Student: The site on this thioesterase combines an exposed strand edge, which offers backbone hydrogen bonds, with a mixture of greasy and charged side chains. How does a 71-residue minibinder satisfy both?

Target: MDKTVIEIKGLYTLQPRFSDFDSYGIAHHGKYLYWLEEARFDFIRKYFGEDEEHSIHMYKFPLTNQYLKYIKSFKPECTVAIRYNLKGDLISNKFQFFYRLFDNKNQLCCKGMTTHVLLDDKGNLVKELPDVISERLIKIDFTQKNTKDAED

Starting binder: QELDITEEEFAEAFKAATGKTLEDVEGEWAYFELENLDDEYVIYFQLMDYDEDSEEFTPISKPGVLRFRKQ

Tutor: It begins by pairing backbones: binder G27, A30 and F32 hydrogen-bond to target Y70, L68 and Q66, respectively. Every structure and binding effect we discuss is computed, not measured. Each step is compared with the parent, the best design so far.

Student: Suppose we introduce F57K. What happens to binding?

Tutor: Predicted binding decreases. F57, on the binder's third strand, rests against target Y67 and M113. With lysine there is no reliable pose, perhaps because a flexible, charged chain covers those nonpolar surfaces poorly.

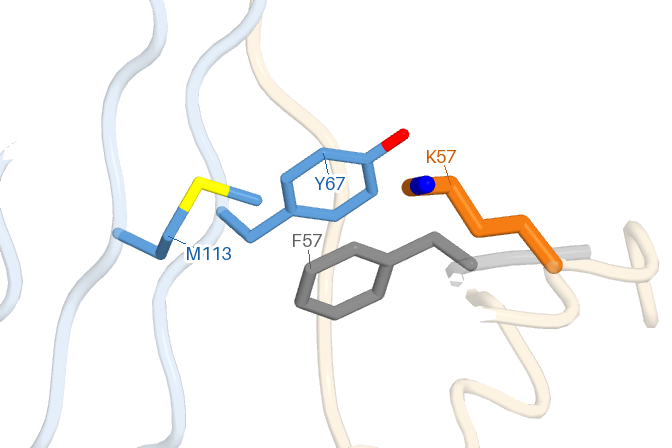
F57K beside target Y67 and M113, with the old side chain gray, the new one orange and target residues blue. These views use one predicted model apiece and draw its polar contacts as dashes; some don't hold up in repeat predictions, and the text doesn't count them.

Student: Does F10S/W29E/Y41M strengthen binding?

Tutor: No, predicted binding gets much weaker. In the parent, helix residue F10 touches target H29, loop residue W29 spreads over target Y67, L68, K69, K111 and G112, and Y41 has no steady contact. The variant cannot be placed confidently. Losing tryptophan's broad face is a plausible cause, though the mutations are not separated.

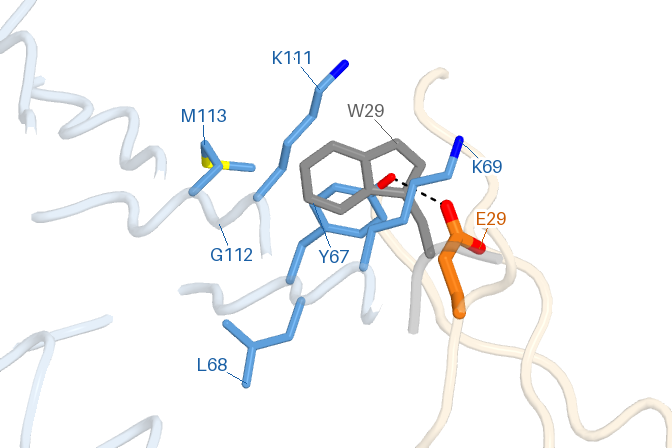
W29E with target Y67, L68, K69, K111, G112 and M113.

Student: True or false: F57L would boost affinity.

Tutor: False; predicted affinity goes down, and the pose is again uncertain. Leucine keeps the hydrophobicity, so target Y67 and M113 seem to prefer the size or flatness of a ring.

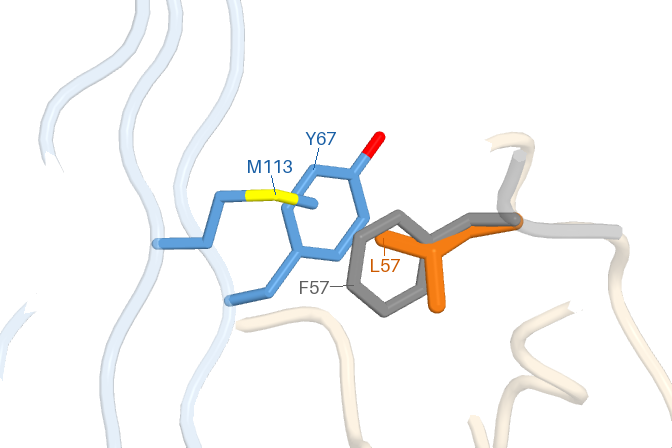
F57L near target Y67 and M113.

Student: Is W29N/F32I/F57L likely to hurt the interaction?

Tutor: Yes, it is predicted to hurt badly. Besides W29 and F57, this replaces F32 on the binder's first strand, which lies against target L33, L68 and Y70. With three rings gone, no dependable pose remains, and the blame cannot be divided.

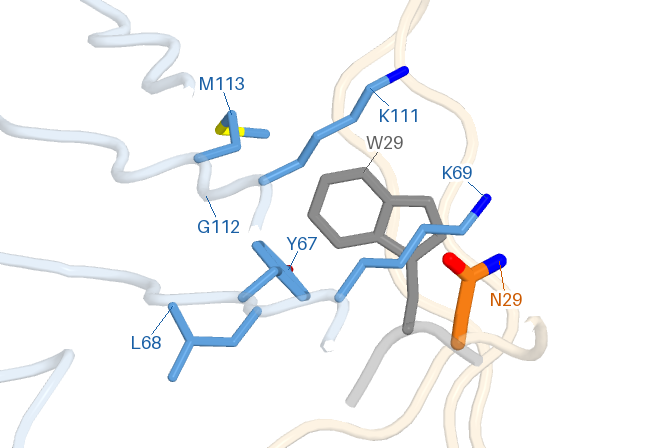
W29N, laid onto the earlier design's pose, with target Y67, L68, K69, K111, G112 and M113.

Student: What happens with K20L?

Tutor: Predicted binding increases, and this becomes the parent. Neither side chain at this loop position touches the target steadily, and binder Y31 even loses its contact with target N65. The contacts don't explain the gain; leucine may help the binder's own packing.

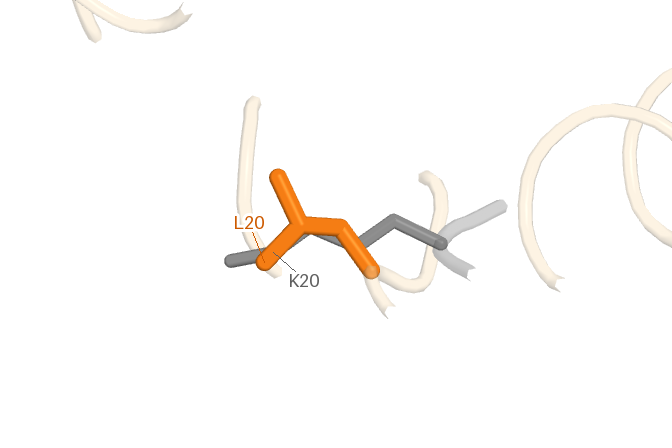
K20L, with no target residue close enough to draw.

Student: Does Q1N/E7M/F10L strengthen binding?

Tutor: No, modelled binding gets weaker. N1 gains a backbone hydrogen bond to target Y34, and helix residue M7 lies against target D22, I26 and H28, where glutamate only grazed target Y24. But position 10 gives up packing on target I26 and just brushes target G30. New contacts evidently need not add up to a gain.

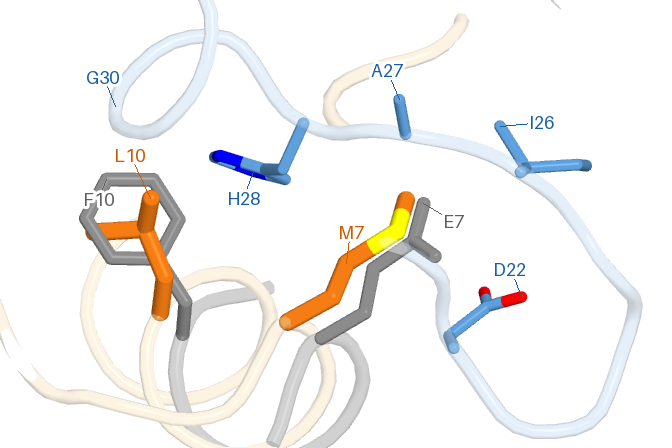
E7M and F10L, with the old binder laid onto the new pose, near target D22, I26, A27, H28 and G30.

Student: True or false: G27L would raise affinity.

Tutor: False; computed affinity falls. This loop position keeps its backbone bond to target Y70 and adds packing on target I71, so the contacts don't account for the loss. Glycine may allow a backbone bend that leucine resists.

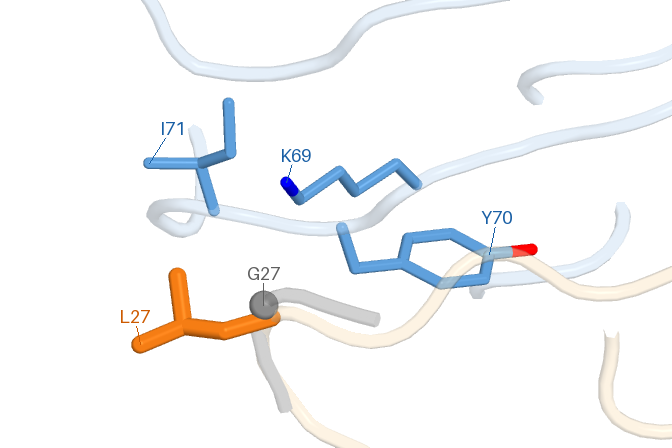
G27L beside target K69, Y70 and I71.

Student: Is F10Y/Y31H/F57L likely to hurt?

Tutor: Yes, the prediction is weaker binding. Y10 trades packing on target I26 for a hydrogen bond to target H29. On the first strand, H31 still meets target Y67, and here L57 does reach target Y67 and M113. Smaller side chains may cover that patch less well, and F57L was already unfavorable alone.

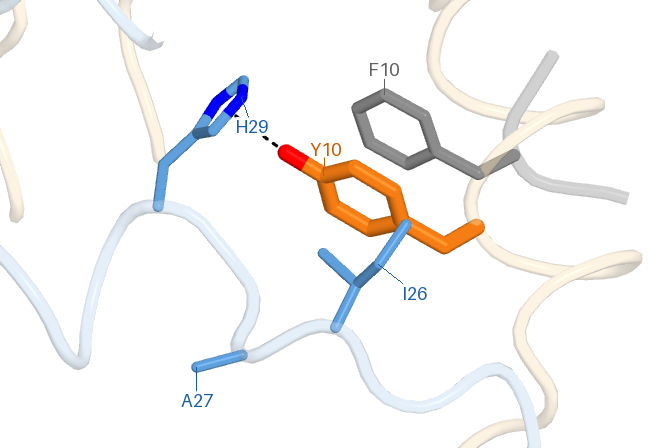
F10Y near target I26, A27 and H29.

Student: Suppose we introduce W29F/F32V/F57L. What then?

Tutor: Predicted binding drops sharply. Three packing side chains shrink together, and no convincing pose emerges. Keeping a ring at position 29 is not enough in this combination.

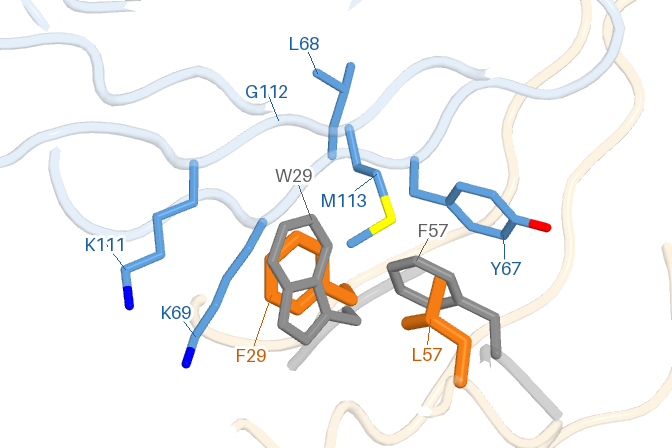
W29F and F57L with target Y67, L68, K69, K111, G112 and M113.

Student: Does F14W/N36F/Y50V strengthen binding?

Tutor: No, it is predicted to be far weaker. Helix position 14 loses target I26, second-strand position 50 loses target F98, and position 36 makes no steady contact before or after. Binder L34 picks up target L33, but that apparently cannot compensate. Valine is probably too short to replace tyrosine's ring contact.

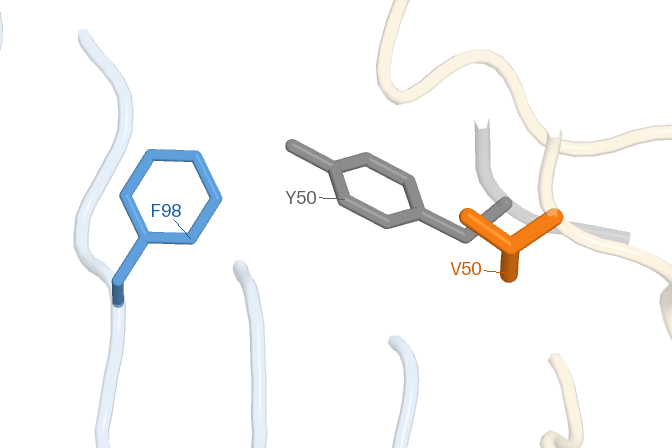
Y50V near target F98.

Student: True or false: Q1K would boost affinity.

Tutor: False; predicted affinity stays level, so the parent stands. The previously free terminal residue gains a hydrogen bond to target Y34, but through its backbone, which needs no lysine. Elsewhere, binder F32 loses its packing on target L33 while a few other contacts appear.

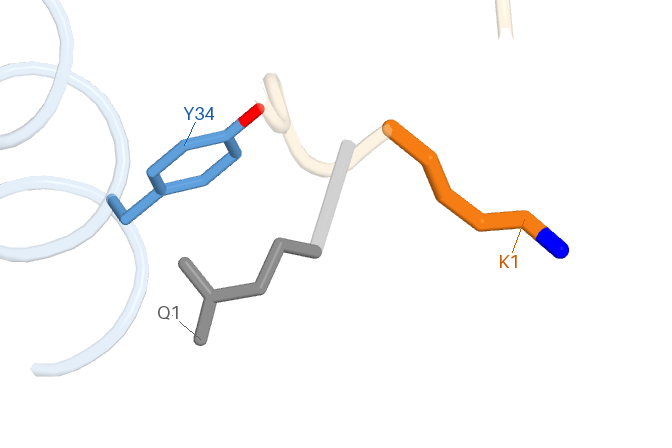
Q1K, with the old binder laid onto the new pose, beside target Y34.

Student: Is E33D likely to hurt?

Tutor: No, the modelled interaction stays about the same, and the parent is unchanged. Both acids at this first-strand position merely skim target Q66, so shortening the side chain seems to cost little.

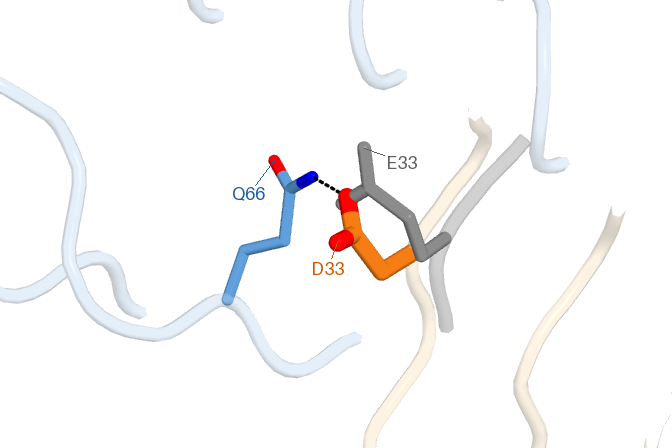
E33D beside target Q66.

Student: What happens to binding with Q1N/E26Q/A30N?

Tutor: It is predicted to increase, giving a new parent. In the loop, E26 only grazed target Y70 and I71, whereas Q26 packs on target I71 and hydrogen-bonds to its backbone. An amide can donate a hydrogen bond, which a carboxylate cannot. N30 preserves the strand pairing with target L68, and N1 has no steady contact. No single mutation can take the credit.

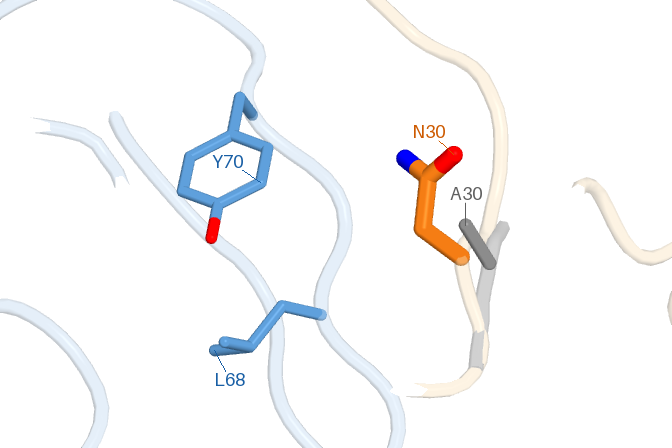
A30N near target L68 and Y70.

Student: Does E33F strengthen binding?

Tutor: Yes, predicted binding strengthens, and F33 is carried forward. Glutamate had no steady contact, but the ring lies across target L63, T64 and N65, and neighboring binder Y31 gains a hydrogen bond to target N65. Since swapping one acid for another changed little, added nonpolar coverage is the likely benefit.

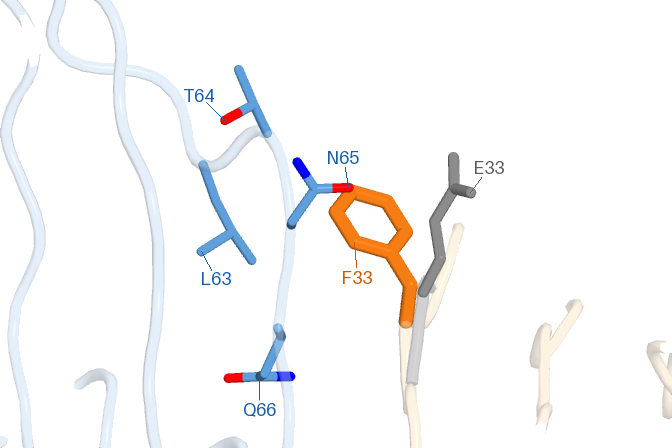
E33F with target L63, T64, N65 and Q66.

Student: True or false: Q26E/N30A/E55G would boost affinity.

Tutor: False; predicted affinity falls steeply. Position 26 loses its bond to the backbone of target I71. Position 30 keeps its strand pairing but loses an additional bond that asparagine makes in this parent to the backbone of target L68. On the third strand, glycine removes a salt bridge with target K87. The pose also shifts, so these losses cannot be weighed separately.

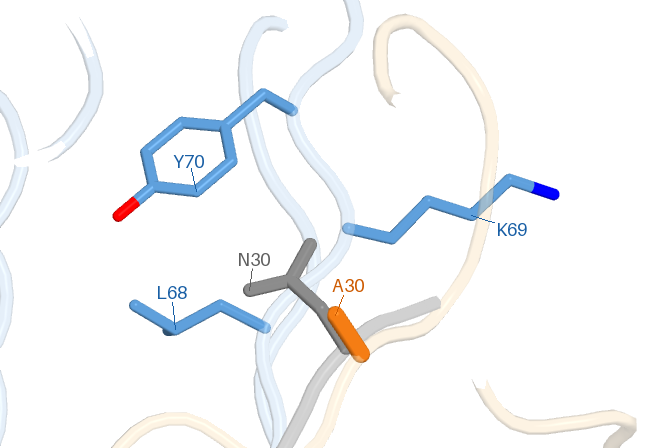
N30A beside target L68, K69 and Y70.

Student: Is E7D/Q26I/F32L likely to hurt?

Tutor: Yes, severely, by prediction. In this parent, E7 hydrogen-bonds to target H28 and H29; the shorter D7 meets target S23 and Y24 instead. I26 cannot make glutamine's side-chain bond, although L32 still touches target L33 and L68. The binder shifts, and its E2 loses salt bridges with target R17 and K31. The damage may come from several polar links failing together.

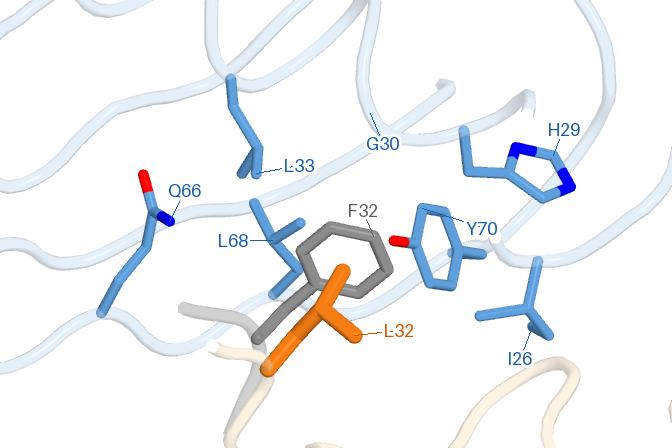
F32L among target I26, H29, G30, L33, Q66, L68 and Y70.

Student: Suppose we introduce F32Y. What happens?

Tutor: Predicted binding decreases. Tyrosine keeps the packing on target L33 and L68 and the backbone bonds to target Q66, so the contacts offer no explanation. Its hydroxyl may be costly to bury without a partner.

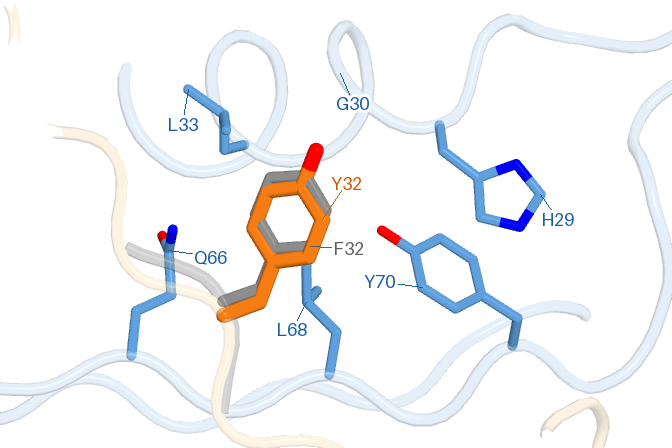
F32Y among target H29, G30, L33, Q66, L68 and Y70.

Student: Which design is best overall?

Tutor: The one carrying Q1N/K20L/E26Q/A30N/E33F. It is predicted to bind far better than the start, with a confidently modelled interface.

Final binder: NELDITEEEFAEAFKAATGLTLEDVQGEWNYFFLENLDDEYVIYFQLMDYDEDSEEFTPISKPGVLRFRKQ

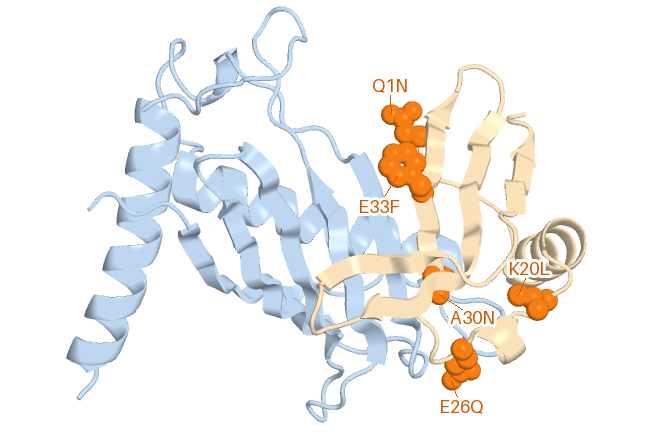
The final complex, with the target pale blue, the binder pale orange and side chains that differ from the start as orange spheres.

Student: What does this target want from a binder?

Tutor: The predictions favor backbone pairing with target Q66, L68 and Y70, flanked by aromatic side chains. Single mutations support phenylalanine at binder position 32 against target L33 and L68, at 33 over target L63 to N65, and at 57 against target Y67 and M113. They also favor glycine at 27 and, away from the interface, leucine at 20.

Grouped mutations suggest, less directly, keeping the binder's W29, Y31 and Y50 for packing, and its amides Q26 and N30 for bonds to the target's backbone. They also favor acids where the target offers partners: binder E7 by target H28 and H29, and binder E55 by target K87. The predictions argue against shrinking the interface rings, putting a charge at binder position 57 or a hydroxyl at 32, and assuming that more contacts mean tighter binding.